Student: What is the target, and where does the binder sit?

Tutor: It is a DUF4160 domain-containing protein from Cytophagales. A nanobody is modelled against a site where a loop and strand lie beside a helical surface of hydrophobic and charged residues.

Student: The target sequence is: MPTVLYVNGYRFFFWMNEHEPIHIHVEKGKCHARIVLVPDIVVSYNHGFKRNEMRTIMDIIICNYEKIIQSWHNAFNK

The starting nanobody is: QVQLVESGGGLVQPGGSLRLSCAASGRLFRLIPMNWVRQPPGKGLEWVSGISGSGRITTYADSVEGRFTIIRDNDKKMVYLQMTSLKTEDTAVYYCAKGGTPGNEPYLLYEGQGTQVTVSS

In silico complex, binder last:
């Protein structure tokens, strides 16, 4: 579960699951969310992040989308 | 960053038509699902319609299915809501929102002030 990005206290990392769509987890403090990245960028789970925090998280993902996708492929050999 | 600006609302008689517009900015618009939600007077937000990033999948609330059509233009970064056969119950402020699944958990991100639709005689 290595860190893909660490930005503004948000830790972005992958979870081990080779049968699910490309996705990324984000955590800060007690808050945790899961964002599917393909075919669309979709929040699939949010525990504790407020609307402004989710906006910031989505902005970070959008800004780093290609890097995140490449890191996924590198991590899961796909 | 994506900013969302709604327009096209107005006063219309029952049975009339309106087309709402939502202008988006920012990158990767074609990967971001879009939705229309509305807030009737004195009530909470009610999901209306959603469209996938590609535009291939559209969904509608039962109350508007067959009367409203959601459309997107990814080149112009626009979302539209074509409303027909309008009813007084459709009176609300309409917002476009980016993101996820409609329903019990609002994962939708709102950025605009909305546009007022008033359906009355």
């Amino acid at each position: 579960m290595p860190t893909v990005l660490y930005v503004n206290g948000y830790r972005f990392f992958f979870w081990m699951n080779e049968h699910e769509p490309i996705h990324i987890h984000v955590e800060k403090g007690k808050c945790h969310a899961r964002i599917v990245l393909v075919p669309d960028i979709v929040v699939s789970y949010n525990h504790g992040f407020k609307r402004n925090e989710m906006r910031t998280i989505m902005d970070i993902i959008i800004c780093n989308y290609e890097k995140i996708i490449q890191s996924w492929h590198n991590a899961f050999n796909k | 960053q994506v900013q969302l600006v709604e327009s096209g609302g107005g006063l219309v008689q029952p049975g009339g038509s309106l087309r709402l517009s939502c202008a988006a900015s920012g990158r990767l618009f074609r990967l971001i699902p879009m939705n229309w939600v509305r807030q009737p007077p004195g009530k909470g937000l009610e999901w209306v319609s959603g469209i996938s990033g590609s535009g291939r999948i559209t969904t509608y609330a039962d109350s508007v299915e067959g009367r409203f059509t959601i459309i997107r233009d990814n080149d112009k970064k626009m979302v539209y809501l074509q409303m027909t056969s309008l009813k007084t119950e459709d009176t609300a402020v309409y917002y476009c929102a980016k993101g996820g699944t409609p329903g019990n958990e609002p994962y939708l991100l709102y950025e605009g002030q909305g546009t007022q639709v008033t359906v009355s005689s």

What holds them together?

Tutor: The structures are predictions, and every outcome reflects a model's rating of the interface, not a measurement. Numbering is sequential, without an antibody scheme.

The binder's Leu28 rests on target Ile62 and Tyr65, while its Leu31 touches Ile41 and Tyr65 and pairs backbones with Ile41. Binder Pro33, Gly53 and Tyr107 line the target's loop and strand, and Leu109 covers target Met54 and Met58. Binder Arg27 and Glu111 form salt bridges with target Glu66 and Arg55, respectively.

Student: Round 1 makes the binder replacements L28Y, G53A and S54R. What happens?

Tutor: The variant is a far poorer predicted binder, with no reliable pose. Tyrosine may crowd target Ile62 and Tyr65, or alanine may disturb Gly53's backbone hydrogen bond to target Asp40, but the effects cannot be separated.

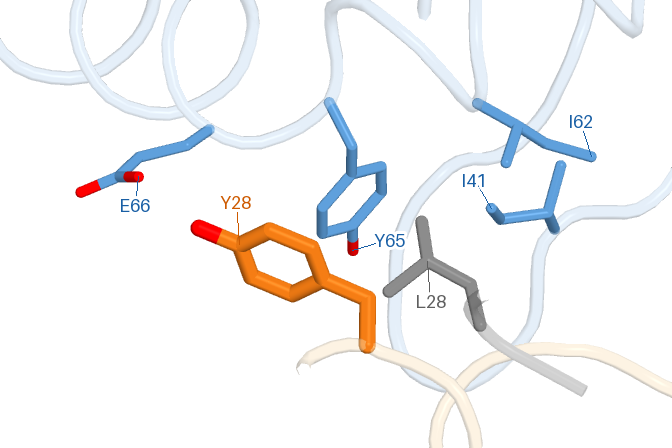
L28Y beside target Ile41, Ile62, Tyr65 and Glu66, with the old side chain gray, the new one orange and target residues blue. Dashes in these pictures mark polar contacts in a single prediction; a bond that most other predictions lack is treated as absent in the text.

Student: And S52H, G53R and G100A in round 2?

Tutor: They are predicted to impair binding greatly, and the binder cannot be placed with confidence. All three enlarge small residues near target Asp40, Val42 or Val43, so crowding is plausible.

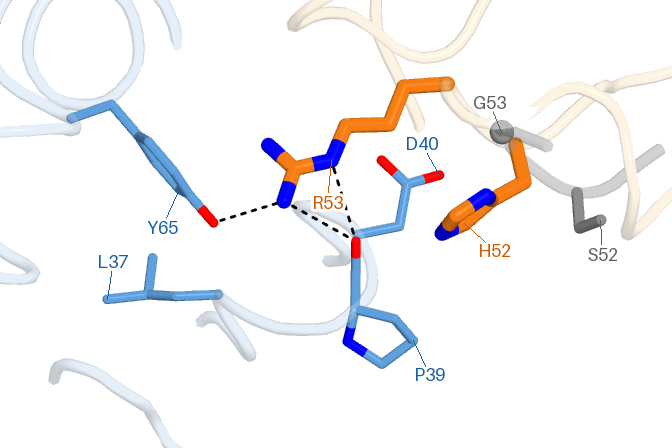
G53R and S52H near target Leu37, Pro39, Asp40 and Tyr65.

Student: What does L31F do in round 3?

Tutor: It underperforms in silico. Phenylalanine keeps the backbone bond and packing with target Ile41 but loses Tyr65. Perhaps the rigid ring cannot settle against both.

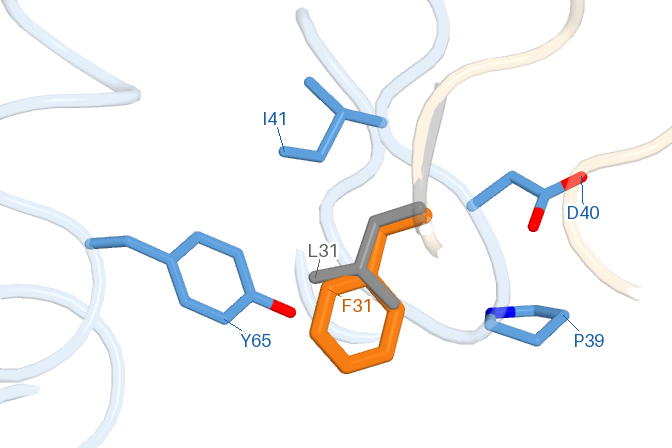
L31F with target Pro39, Asp40, Ile41 and Tyr65.

Student: Round 4 tries L31K at the same position. How does it fare?

Tutor: It is predicted to improve binding and becomes the running best. Lysine keeps leucine's contacts with target Ile41 and Tyr65 and adds a hydrogen bond to the backbone of Pro39. Its flexible carbon chain apparently does the hydrophobic work while its amine reaches a carbonyl.

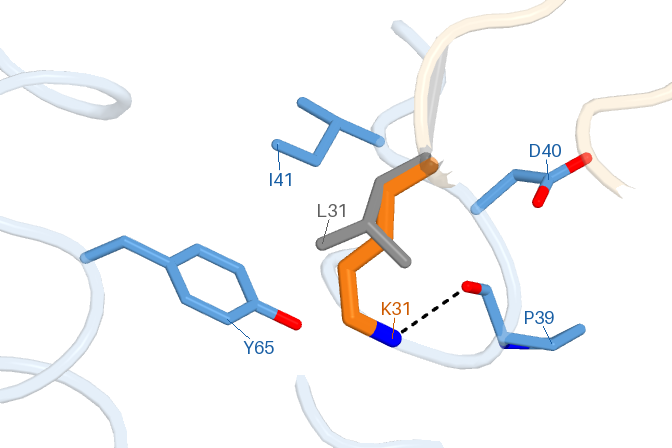
L31K with target Pro39, Asp40, Ile41 and Tyr65.

Student: With Lys31 in place, what of L28T and T101D in round 5?

Tutor: The pair underperforms badly in silico, leaving no dependable pose. Threonine offers target Ile62 and Tyr65 less hydrophobic surface than leucine, and aspartate brings charge to a position that grazed target Val42. Either could be responsible.

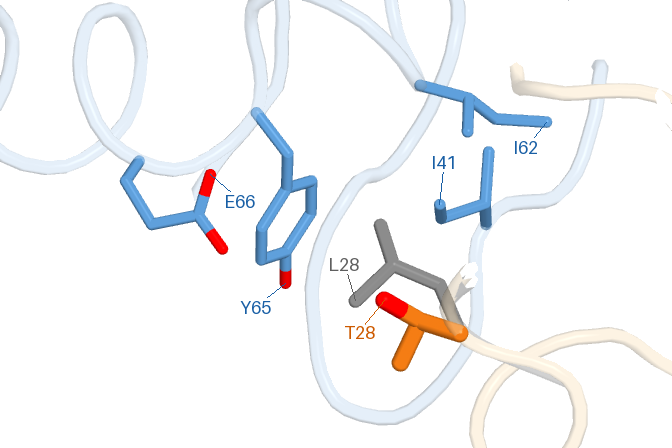
L28T, laid onto the earlier design's pose, with target Ile41, Ile62, Tyr65 and Glu66.

Student: Round 6 combines P33M, G100I and Y107N. What is the result?

Tutor: A poorer predicted binder. Met33 keeps proline's contact with target Val42 but gives up Asp40, and Ile100 loses glycine's light touch on Val42. Asn107 makes no lasting contact where tyrosine lay against target Val43 and Asn46. Thinner coverage of the loop and strand may be the cost.

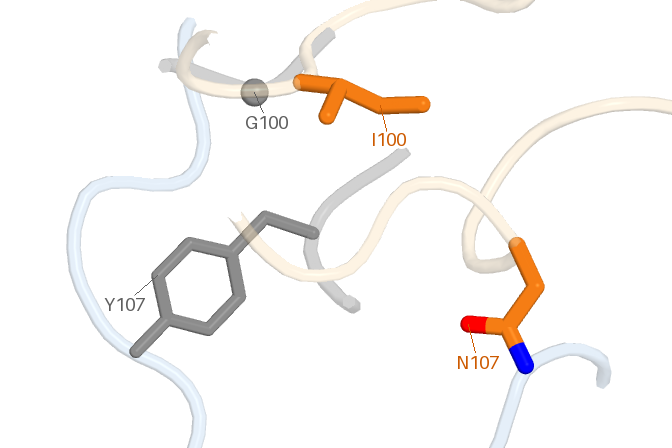
Y107N and G100I, with the old binder laid onto the new pose and no target residue near enough to draw.

Student: How about I32F and P102I in round 7?

Tutor: This design outperforms the running best in silico, so both replacements carry forward. Ile32 only brushed target Ile62, whereas Phe32 lies against Ile41, Met58 and Ile62, spanning hydrophobic surface from loop to helix. Ile102 reaches target Val43 and Ser44, where proline had no regular partner. Among other shifts, binder Tyr107 gains a hydrogen bond to target Asn46. Added packing probably helps, though neither replacement is tested alone.

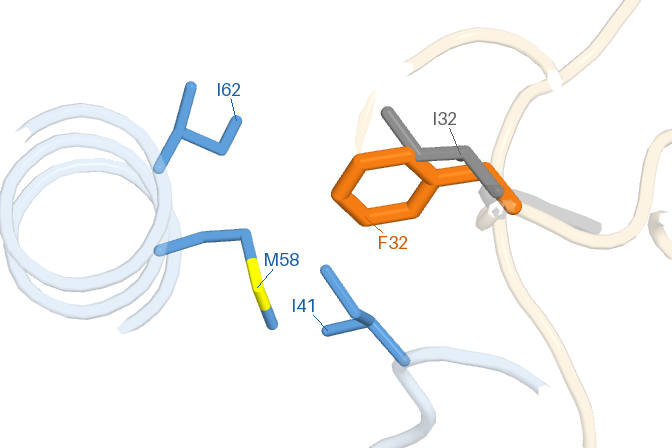
I32F with target Ile41, Met58 and Ile62.

Student: What about T101G alone in round 8?

Tutor: Predicted binding is essentially unchanged, and the running best stays. A faint contact moves from target Val43 to Val42. Binder Ile102 loses its packing while Leu109 gains a backbone hydrogen bond to target Arg51, possibly an even trade.

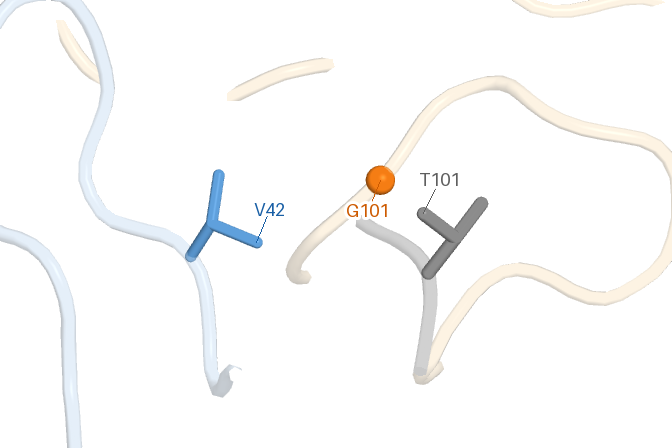
T101G beside target Val42.

Student: And round 9, with S52R and Y107I?

Tutor: It performs about the same in silico and is not kept. Arg52, like serine, only skims target Asp40. Ile107 holds on to target Val43 but loses Met54 and the Asn46 hydrogen bond. Set beside round 6, this suggests that covering Val43 matters more than that bond.

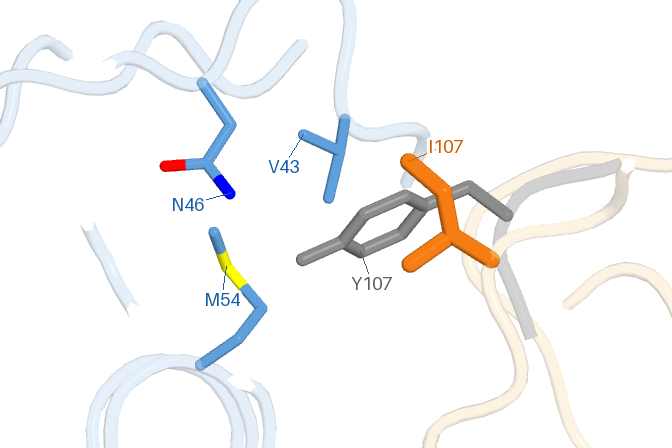
Y107I with target Val43, Asn46 and Met54.

Student: Round 10 brings R30N, K31H and T101G. What follows?

Tutor: Predicted binding hardly moves, so the running best stands. Histidine reproduces lysine's contacts with target Pro39, Ile41 and Tyr65, so a ring can fit at position 31. Asn30 stays as marginal to target Asp40 as arginine, and Gly101 again grazes Val42.

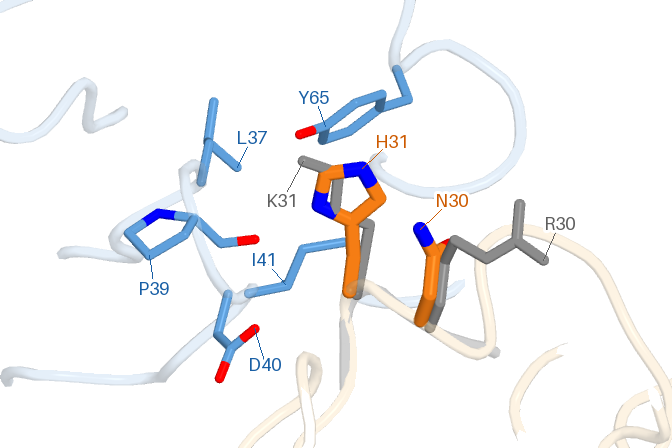
K31H and R30N with target Leu37, Pro39, Asp40, Ile41 and Tyr65.

Student: What does G53R do by itself in round 11?

Tutor: It is predicted to impair binding severely. In place of glycine's backbone bond to target Asp40, arginine forms a salt bridge with it, bonds to the backbone of Pro39 and leans on both. These contacts do not explain the loss. Glycine may allow a backbone shape or close approach that other residues cannot, which would also fit rounds 1 and 2.

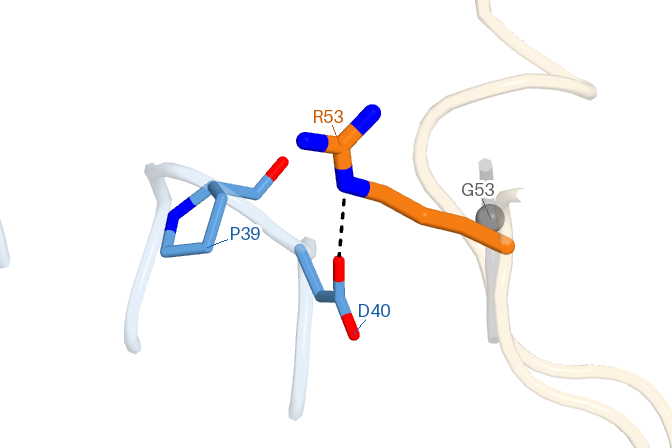
G53R beside target Pro39 and Asp40.

Student: How do R30N, M34I and T101G fare in round 12?

Tutor: They give a better predicted binder, and all three enter the running best. Asn30 and Gly101 scarcely meet the target, and neither residue at 34 touches it consistently. Elsewhere, binder Gly99 now pairs backbones with target Val43, Leu109 gains packing against target Arg55, and Tyr110 against target Met58. Ile102's packing and Lys31's bond to target Pro39 disappear, so neither looks essential.

Since the other two replacements appeared in neutral variants, Ile34 may be repositioning the binding loops from within, but no variant isolates it.

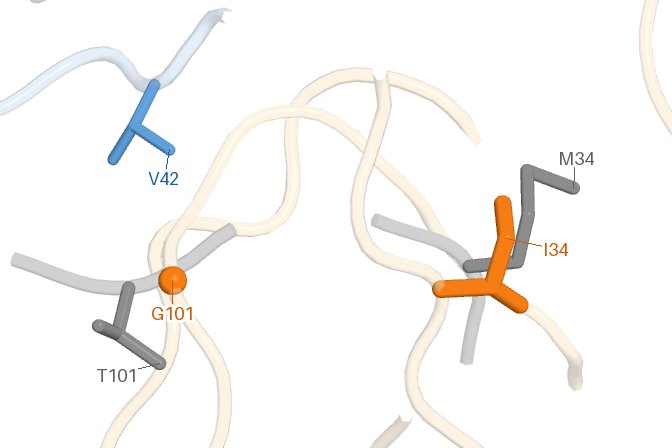
T101G and M34I with target Val42.

Student: What about S52T in round 13?

Tutor: It makes no appreciable difference in silico and is left behind. Threonine touches target Asp40 as lightly as serine does, so its extra methyl seems to find nothing useful.

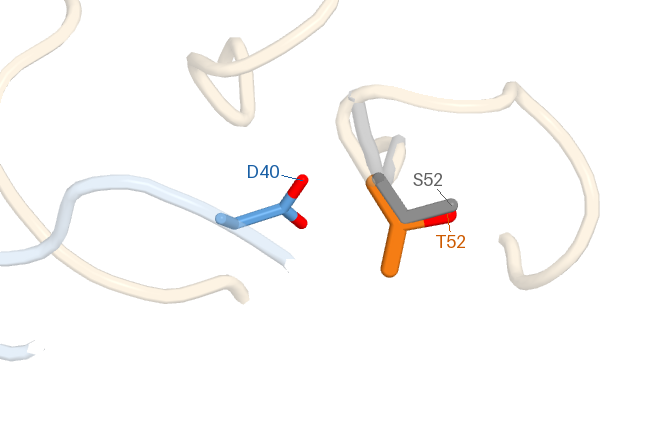
S52T beside target Asp40.

Student: Round 14 makes K31A, I34M and R56K. How does that compare?

Tutor: It is a much poorer predicted binder. Ala31 keeps its contacts with target Ile41 but loses Tyr65, as Phe31 did. Positions 34 and 56 remain off the interface, yet the backbone bond between binder Gly99 and target Val43 goes, as does Leu109's packing against target Arg55. Both shortening residue 31 and restoring Met34 could contribute.

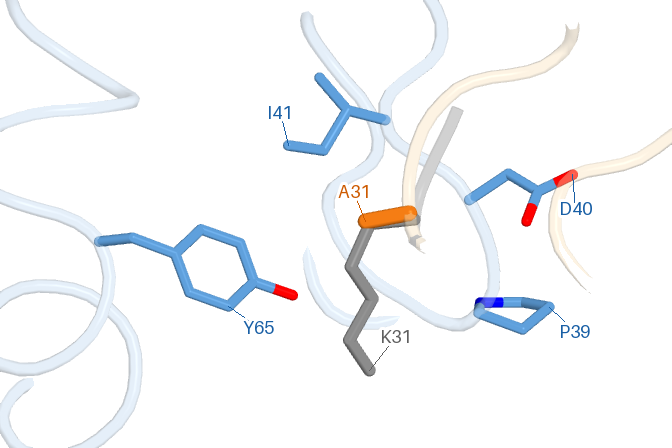
K31A with target Pro39, Asp40, Ile41 and Tyr65.

Student: And G99Y, G100Q and Y107W in round 15?

Tutor: Together they underperform by a wide margin in silico. Tyr99 keeps the backbone bond to target Val43 and reaches Met58 and Ile62, but binder Phe32 loses Met58 and Leu109 loses target Met54. Gln100 still only grazes target Val42, and Trp107 keeps Val43 without the Asn46 bond. The new bulk may displace side chains that already fit.

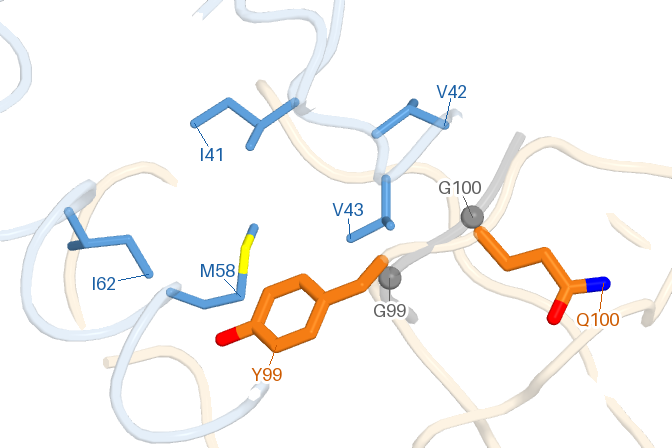
G99Y and G100Q with target Ile41, Val42, Val43, Met58 and Ile62.

Student: What happens with P33N and Y110K in round 16?

Tutor: They are predicted to impair binding sharply, and no trustworthy pose emerges. Pro33 sat against target Asp40 and Val42, while Tyr110 covered target Arg55 and Met58 and hydrogen-bonded to Asp59. Losing either ring could remove packing, and lysine might also repel Arg55.

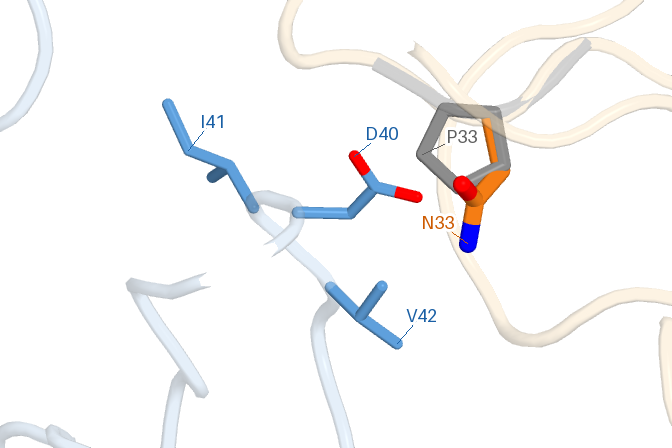
P33N, laid onto the earlier design's pose, with target Asp40, Ile41 and Val42.

Student: Round 17 tries G100M. What is its effect?

Tutor: The variant underperforms in silico. Where glycine brushed target Val42, methionine settles on Val43, and binder Tyr107 loses both that residue and its bond to target Asn46. The two side chains seem to compete for one spot.

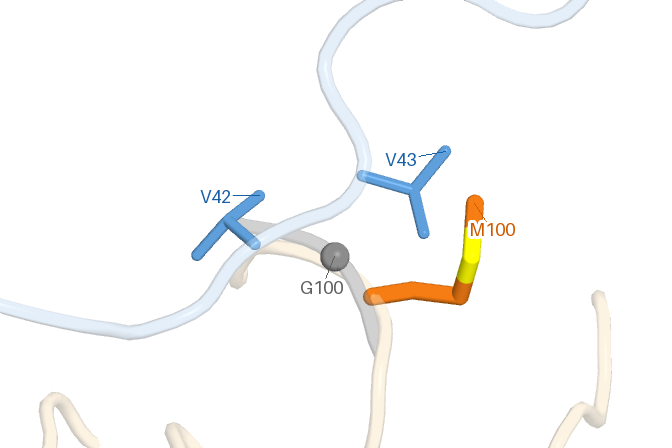
G100M beside target Val42 and Val43.

Student: How about L28I and S54V in round 18?

Tutor: The result is a far poorer predicted binder. Ile28 keeps target Ile62 and Tyr65 but misses Ile41, which Leu28 reaches in the running best. Val54, like serine, hardly touches target Asp40. Branching nearer the backbone may spoil the fit at 28, though valine could also disturb the loop beside Gly53.

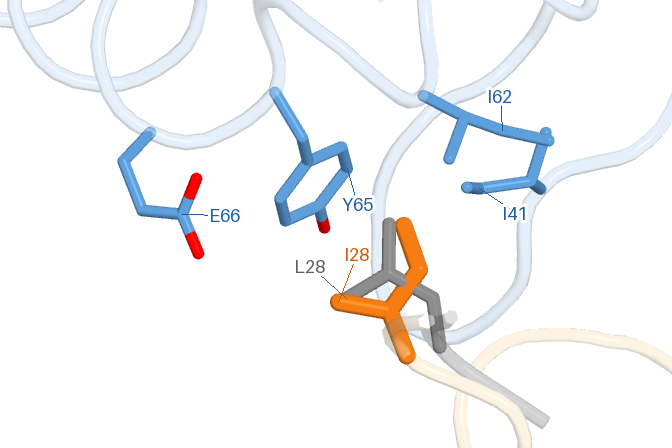
L28I with target Ile41, Ile62, Tyr65 and Glu66.

Student: And E105L in round 19?

Tutor: Predicted binding stays level, and the replacement is not adopted. Neither side chain keeps contact with the target. Binder Tyr107 shifts its contacts along target Ser44, Tyr45 and Asn46 without evident benefit.

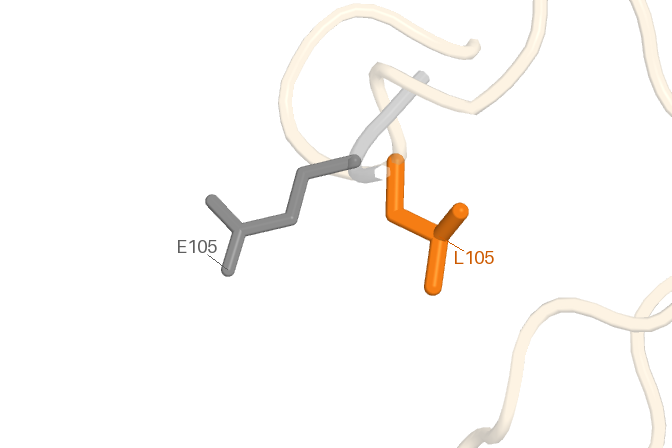
E105L, with the old binder laid onto the new pose and no target residue near enough to draw.

Student: Which design comes out best overall?

Tutor: The one from round 12, carrying R30N, L31K, I32F, M34I, T101G and P102I. It is a far better predicted binder than the start, with a confidently modelled interface.

Its sequence is: QVQLVESGGGLVQPGGSLRLSCAASGRLFNKFPINWVRQPPGKGLEWVSGISGSGRITTYADSVEGRFTIIRDNDKKMVYLQMTSLKTEDTAVYYCAKGGGIGNEPYLLYEGQGTQVTVSS

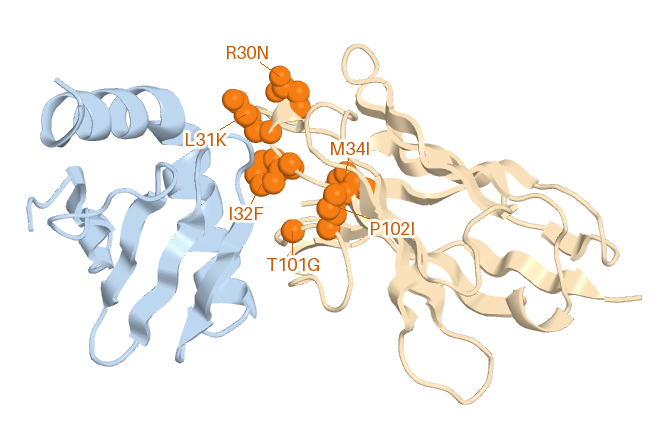
The whole final complex, with the target pale blue, the binder pale orange and side chains that differ from the start as orange spheres.

Student: So what does this target want from a binder?

Tutor: The predictions favor well-fitted hydrophobic cover over target Ile41, Met58, Ile62 and Tyr65. On the binder, that means leucine at 28, phenylalanine at 32 and a side chain at 31 that reaches Tyr65, such as lysine or perhaps histidine. Binder Leu109 and Tyr110 extend the cover along the helix, with Arg27 and Glu111 forming salt bridges to target Glu66 and Arg51.

Along the loop and strand, they favor backbone hydrogen bonds from binder positions 31, 53 and 99 to target Ile41, Asp40 and Val43, respectively. These go with binder Pro33, a tyrosine or similar hydrophobic residue at 107, and possibly Ile34 as indirect support.

They disfavor replacing Gly53 or adding bulk at 100. Variants that change Leu28, Pro33, Gly99 or Tyr110 also fare poorly, though always alongside other replacements. Above all, the predictions argue against enlarging the interface glycines just to gain contacts.